Side chains at the interface of a minibinder and a Bet v I family protein

A tyrosine at the end of a helix, with a second tyrosine just behind it, marks this site on the target, a Bet v I/Major latex protein domain-containing protein from Pentapetalae.

Target sequence: MASKLEVDVEVKCNAEKYWESIRDSNTIFPKAFPDQYKCIKVLEGDGKSVGSVRHITYGEGSPLVKESEERVDIVDEADKKVSYSVIGGDLLKYYKNFKATLVITPKGDGSLVKWTCDFEKASAEIPDPNVIKEFAVKNFIELDDYIHKTMQA

Starting minibinder, 70 residues: SEEERLEREIARLKRRIRSLEVRYIAAENAGDDELALKLYPQLFDAQTRRFKAREALERARARREARENQ

Modelled complex:
Amino acid sequence: MASKLEVDVEVKCNAEKYWESIRDSNTIFPKAFPDQYKCIKVLEGDGKSVGSVRHITYGEGSPLVKESEERVDIVDEADKKVSYSVIGGDLLKYYKNFKATLVITPKGDGSLVKWTCDFEKASAEIPDPNVIKEFAVKNFIELDDYIHKTMQA
Amino acid sequence: SEEERLEREIARLKRRIRSLEVRYIAAENAGDDELALKLYPQLFDAQTRRFKAREALERARARREARENQ
Repeated sequence: MASKLEVDVEVKCNAEKYWESIRDSNTIFPKAFPDQYKCIKVLEGDGKSVGSVRHITYGEGSPLVKESEERVDIVDEADKKVSYSVIGGDLLKYYKNFKATLVITPKGDGSLVKWTCDFEKASAEIPDPNVIKEFAVKNFIELDDYIHKTMQA
Repeated sequence: SEEERLEREIARLKRRIRSLEVRYIAAENAGDDELALKLYPQLFDAQTRRFKAREALERARARREARENQ
């Protein structure tokens, strides 16, 4: 049975700047949040374009087990939309067809970040991965804080 | 205090997670898919609990710091 997680997060940074930071996340996240993202390596492509593959090693600040590999499926610069599929790692053994989509839209002087995740549990004994939504929210809020700190020069 | 309780809980979870990780990796290396499938939910649950405890600790510290800055 297909399942979905979704959350909307309001951030203070404008949509253009927030989008740029999301698109640079392979560099930003391990630097800004090393407790959560020990390492992100680009395995195929440039890490940003459709078909690119990245390998993530998680830290103790993450609920995710060990590591994952993700492929970029959608990049829509005009609509500030990006989508990733999990294509490797231990998560895939337990949550099939795991795909996250992120859309950033202007809201007031800031932005609305809409995150959705589609998946299918491998068996009934596997718990719902609601903590992944909570982790995503933490990432979006902390990225907003990080941009503000680094933009004040 | 709540901060001290959370710190102890996080320490216990770290030890439990290390133990589960060793067993999980060993099961994967041995090709023991049944054992790996049993261990993964336990490991994920322990890591989820650690994540939530760390979040709660951050909030508790922020509340204390806000009071101290008044």

The binder lays its second helix across the site, from target Tyr94 to target Lys138, while its first helix adds mostly polar contacts. All structures and outcomes here are computed, not measured.

1. Y24F/T48L swaps binder Tyr24, which rests on target Asp90, and binder Thr48, which rests on target Val131. Predicted affinity drops sharply. The variant cannot be placed reliably on the target, so contacts offer no explanation, though leucine may be too bulky at position 48.

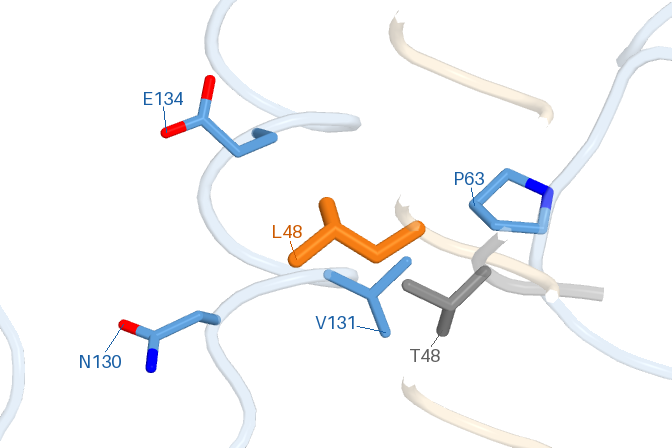
T48L, with the old side chain gray, the new one orange, and target Pro63, Asn130, Val131 and Glu134 blue. Only one of the repeated predictions is pictured each time, with dashes for its possible hydrogen bonds; a bond that most other predictions lack is treated as absent in the text.

2. I25V/E58D shortens binder Ile25, which grazes target Lys66, and binder Glu58, which forms a salt bridge with target Lys138 near Glu142. Computed affinity decreases relative to the start. Val25 has no stable partner, Asp58 hardly reaches the lysine, and binder Gln47 loses its hydrogen bond to the target Leu64 backbone. Aspartate is probably too short for the bridge.

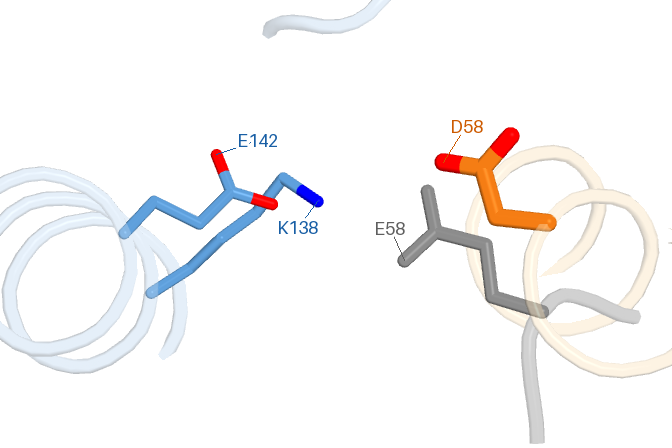
E58D beside target Lys138 and Glu142.

3. Consider L37F/K52H, where binder Leu37 lies against target Tyr94 and Ile126, and binder Lys52 pairs with target Glu134. It helps predicted binding, and both swaps carry forward. Phe37 keeps the leucine's partners and adds target Ala122, while His52 presses against Glu134 and hydrogen-bonds to it. Either ring may improve the fit.

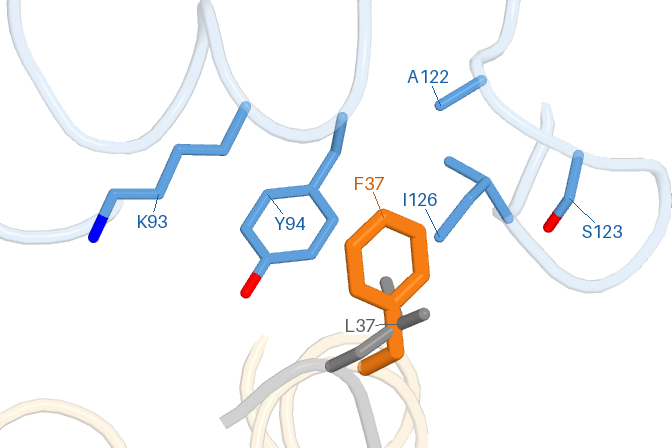
L37F among target Tyr94, Ala122 and Ile126.

4. F37L/R54L changes binder Phe37, on target Tyr94, Ala122 and Ile126, and binder Arg54, which bridges to target Asp35 and lies along Glu60 and Gly61. The model suggests little effect on binding, and neither swap is kept. Leu37 gives up Ala122 and Leu54 loses the bridge, but new contacts from binder Tyr40 and Arg50 may compensate. This cautions against crediting Phe37 alone for the previous gain.

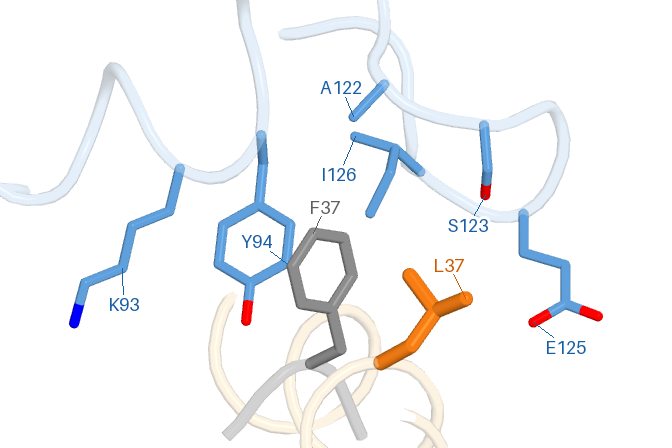
F37L among target Tyr94, Ala122 and Ile126.

5. F37D/F44L replaces the same Phe37 along with binder Phe44, which covers target Pro127, Pro129 and Val131. Predicted affinity falls steeply. Asp37 forms a salt bridge with target Lys93 and a hydrogen bond with Tyr94, while Leu44 only brushes target Pro63 and Tyr95. The polar gains apparently cannot repay the lost aromatic packing.

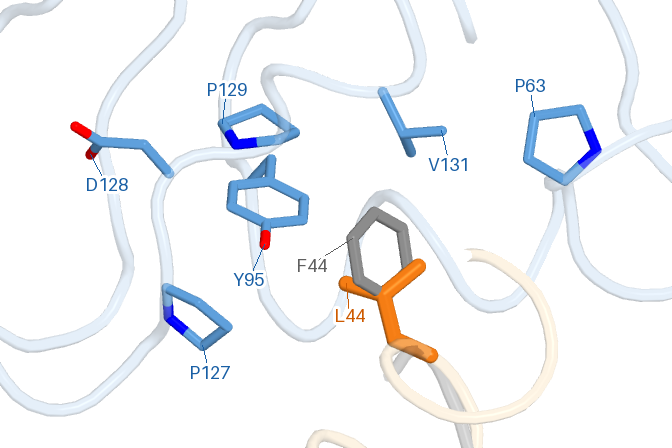
F44L near target Pro63, Tyr95, Pro127 and Val131.

6. Y40L/P41L alters binder Tyr40, against target Val65, Tyr94 and Tyr95, and binder Pro41, against target Pro127. Computed affinity increases over the best design so far, and both swaps carry forward. Leu40 meets target Lys93 and Tyr94, hydrogen-bonding to the tyrosine through its own backbone, and Leu41 meets target Glu125 and Ile126. Removing proline may steady the helix, and the leucines may fit better, although binder Tyr24 loses contacts.

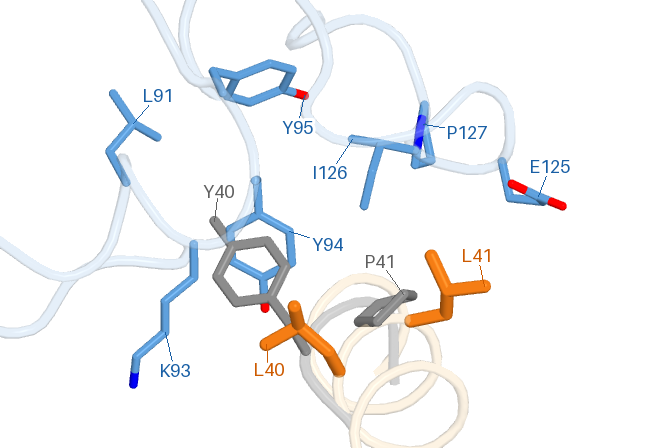
Y40L/P41L with target Lys93, Tyr94, Glu125, Ile126 and Pro127.

7. F44V/E55M swaps binder Phe44, now nestled among target Leu64, Tyr94, Tyr95 and Pro127, and binder Glu55, paired with target Lys138. According to the model, binding likely weakens greatly. Val44 retains only Tyr94 and Pro127, Met55 touches the lysine without a salt bridge, and binder Leu40 loses its backbone hydrogen bond. Lost bulk and lost charge could both contribute.

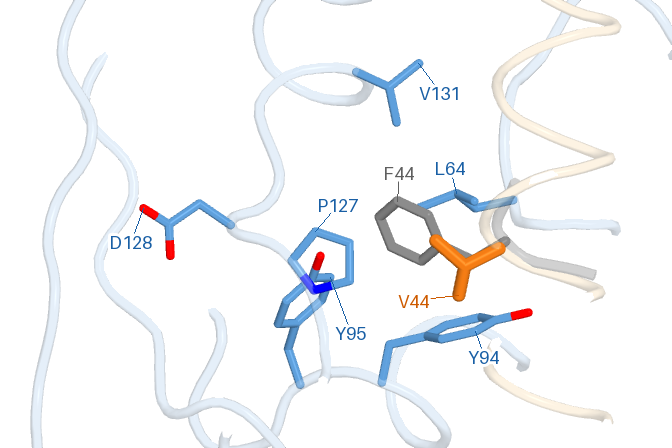
F44V among target Leu64, Tyr94, Tyr95 and Pro127.

8. F44G/R54K changes Phe44 in that same cluster, plus Arg54, the binder's partner for target Asp35. Expected affinity is far lower. No dependable bound structure emerges. Glycine removes the ring and tends to loosen helices, a plausible cause, but the lysine's share cannot be separated.

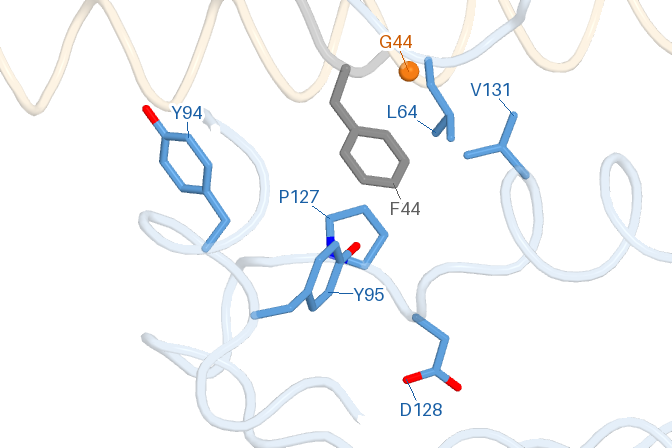
F44G among target Leu64, Tyr94, Tyr95 and Pro127.

9. Q47A/R50E replaces binder Gln47, on target Leu64, and binder Arg50, which skims target Glu60 and Ser62. Computed affinity roughly matches the best design so far, which stays. Ala47 still contacts Leu64, and Glu50 scarcely meets Glu60. The charge reversal is probably tolerated because position 50 sits at the fringe.

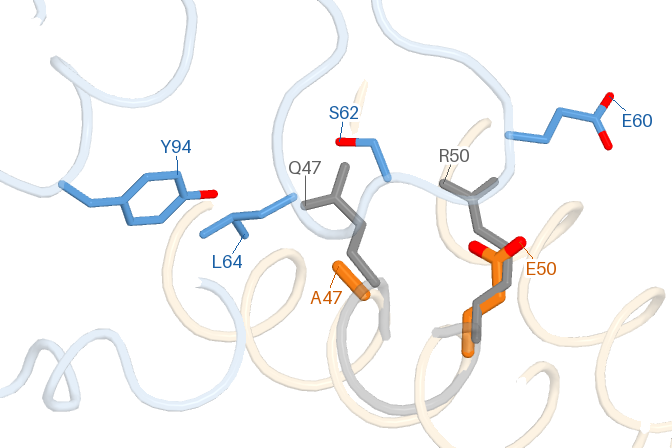
Q47A/R50E near target Glu60, Ser62 and Leu64.

10. Take R50K/R54H, which changes both binder arginines beside the target's Glu60 loop, including the one bridging to target Asp35. It leaves predicted binding about the same and is not kept. Both new residues hydrogen-bond to the Glu60 backbone, and His54 still lies along target Glu60 and Gly61. These contacts may stand in for the salt bridge.

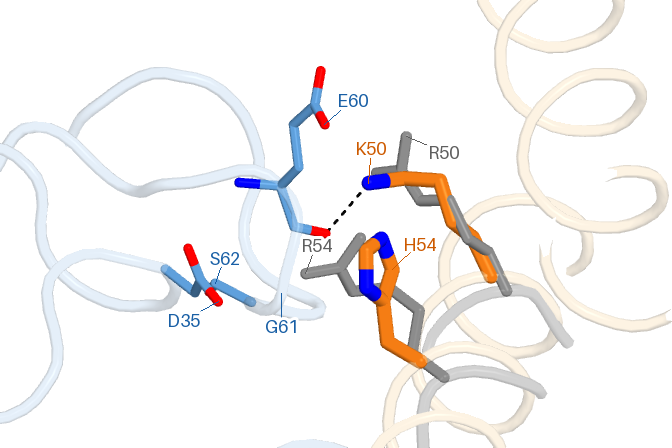
R50K/R54H with target Asp35, Glu60, Gly61 and Ser62.

11. T48S/E55P swaps binder Thr48, on target Val131, and binder Glu55, bridged to target Lys138. Predicted affinity plunges. The model finds no trustworthy placement. Proline likely distorts the helix as well as removing the charge, and serine lacks a methyl group to offer the valine.

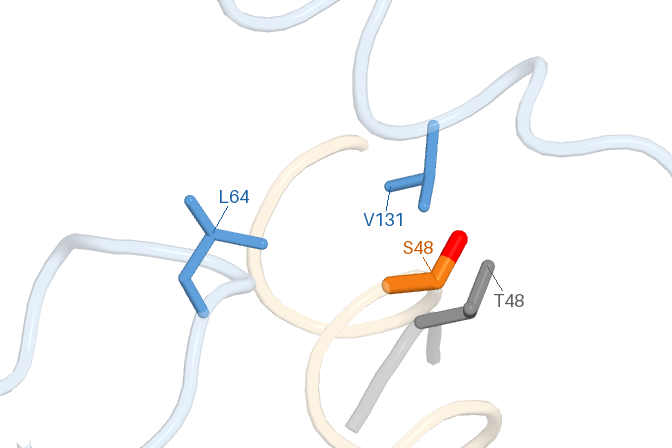
T48S near target Leu64 and Val131.

12. K14N/F51M alters binder Lys14, paired with target Glu60, and binder Phe51, seated among target Pro63, Val131, Glu134, Phe135 and Lys138. Computed affinity falls far below the best design so far. The new contacts are uncertain. Flexible methionine may fill this pocket less well than a flat ring, though losing the lysine's charge may also matter.

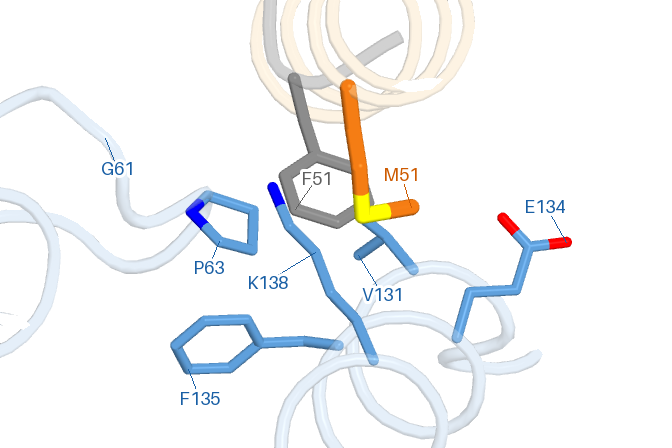
F51M among target Pro63, Val131, Phe135 and Lys138.

13. Now consider L40Q/F51Q, with binder Leu40 on target Lys93 and Tyr94, and Phe51 in the pocket just described. It badly hurts predicted binding. The variant has no convincing docked position. Polar amides are probably poor substitutes at two positions that bury nonpolar surface.

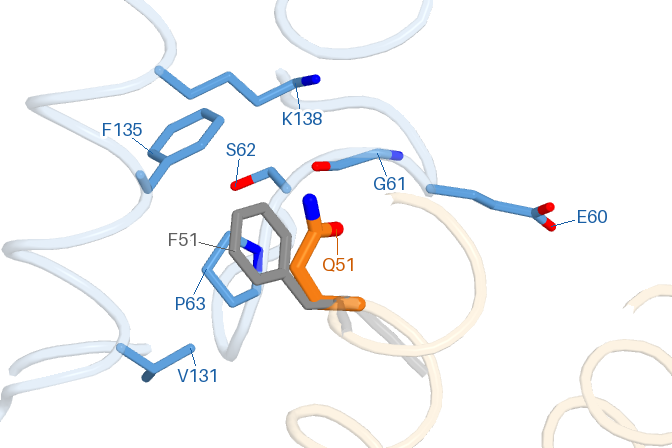
F51Q, with the variant laid onto the earlier design's pose, near target Pro63, Val131 and Phe135.

14. E21L/Q47M changes binder Glu21, which bridges from the first helix to target Lys66, and binder Gln47, on target Leu64. The model indicates that binding likely diminishes. Met47 spreads over target Pro63, Leu64 and Val65, while Leu21 only grazes Val65. The lost bridge may outweigh the added packing, although variant 10 loses it without evident cost, so the explanation is incomplete.

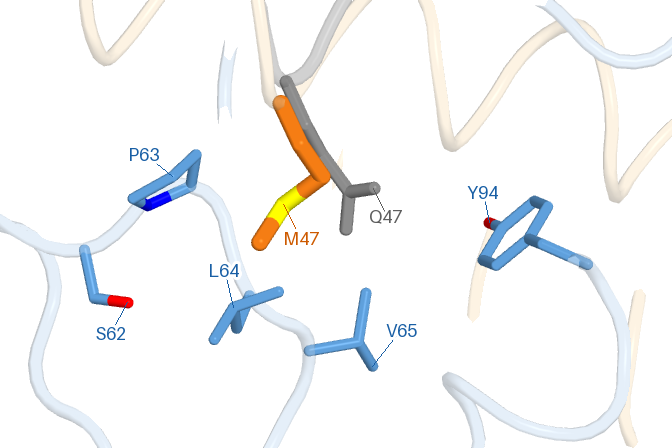
Q47M beside target Pro63, Leu64 and Val65.

15. F51L/E58Q replaces binder Phe51, in its pocket by target Phe135, and binder Glu58, paired with target Lys138. Expected affinity is down by a wide margin. The modelled complex is too uncertain to supply contacts. Hydrophobic character alone may not suffice at position 51, but the swap at 58 also removes a charge.

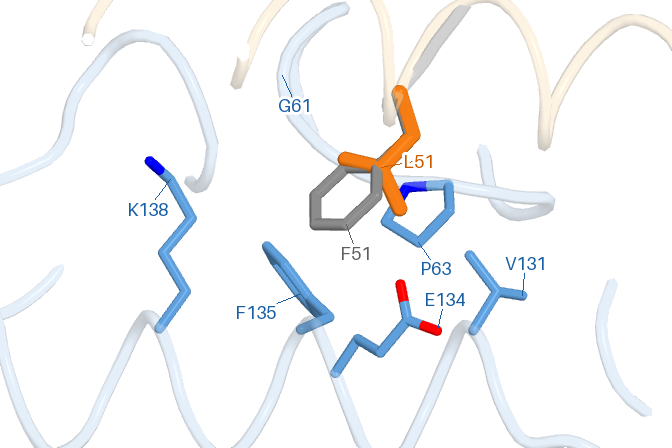
F51L, with the variant laid onto the earlier design's pose, near target Pro63, Phe135 and Lys138.

16. L40N/L41F swaps binder Leu40, on target Lys93 and Tyr94, and binder Leu41, on target Glu125 and Ile126. Computed affinity decreases relative to the best design so far. Asn40 hydrogen-bonds to target Asp90 and Tyr94, Phe41 moves onto target Tyr94 and Pro127, and binder Glu21 loses its salt bridge. Burying an amide or accommodating the ring may cost more than the new contacts return.

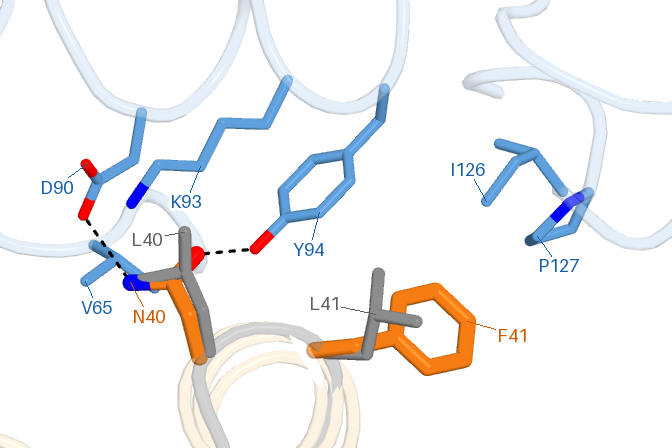
L40N/L41F, with the old binder laid onto the new pose, near target Asp90, Tyr94 and Pro127.

The best design overall is variant 6, which carries L37F/Y40L/P41L/K52H and is predicted to bind far better than the start.

Final sequence: SEEERLEREIARLKRRIRSLEVRYIAAENAGDDELAFKLLLQLFDAQTRRFHAREALERARARREARENQ

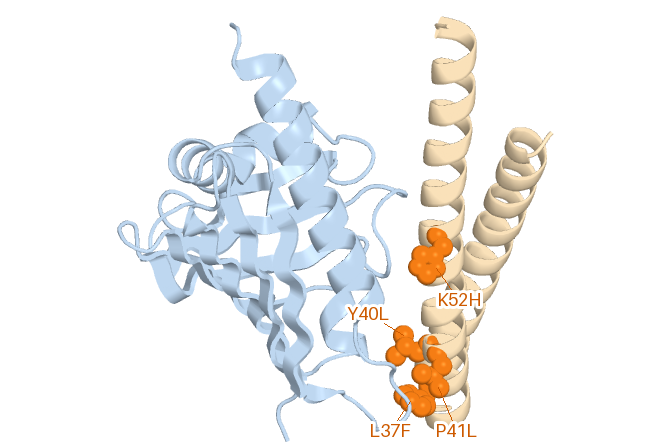
The final complex, with the target pale blue, the binder pale orange, and side chains that differ from the start as orange spheres.

The predictions favor a binder helix with two aromatic anchors: Phe44 against target Leu64, Tyr94, Tyr95 and Pro127, and Phe51 in the pocket by target Pro63, Val131 and Phe135. Every variant replacing either fares far worse, though always alongside a second swap. They also favor binder Phe37, Leu40 and Leu41 as nonpolar cover for target Tyr94 and the Ile126 loop, threonine at 48 against target Val131, histidine at 52 facing target Glu134, and glutamates at 55 and 58 reaching target Lys138.

Binder positions 50 and 54 appear more forgiving, and 47 accepts alanine. The predictions argue against shrinking the anchors, putting polar amides at 40, shortening or neutralizing the glutamates near Lys138, and placing glycine or proline within the binding helix.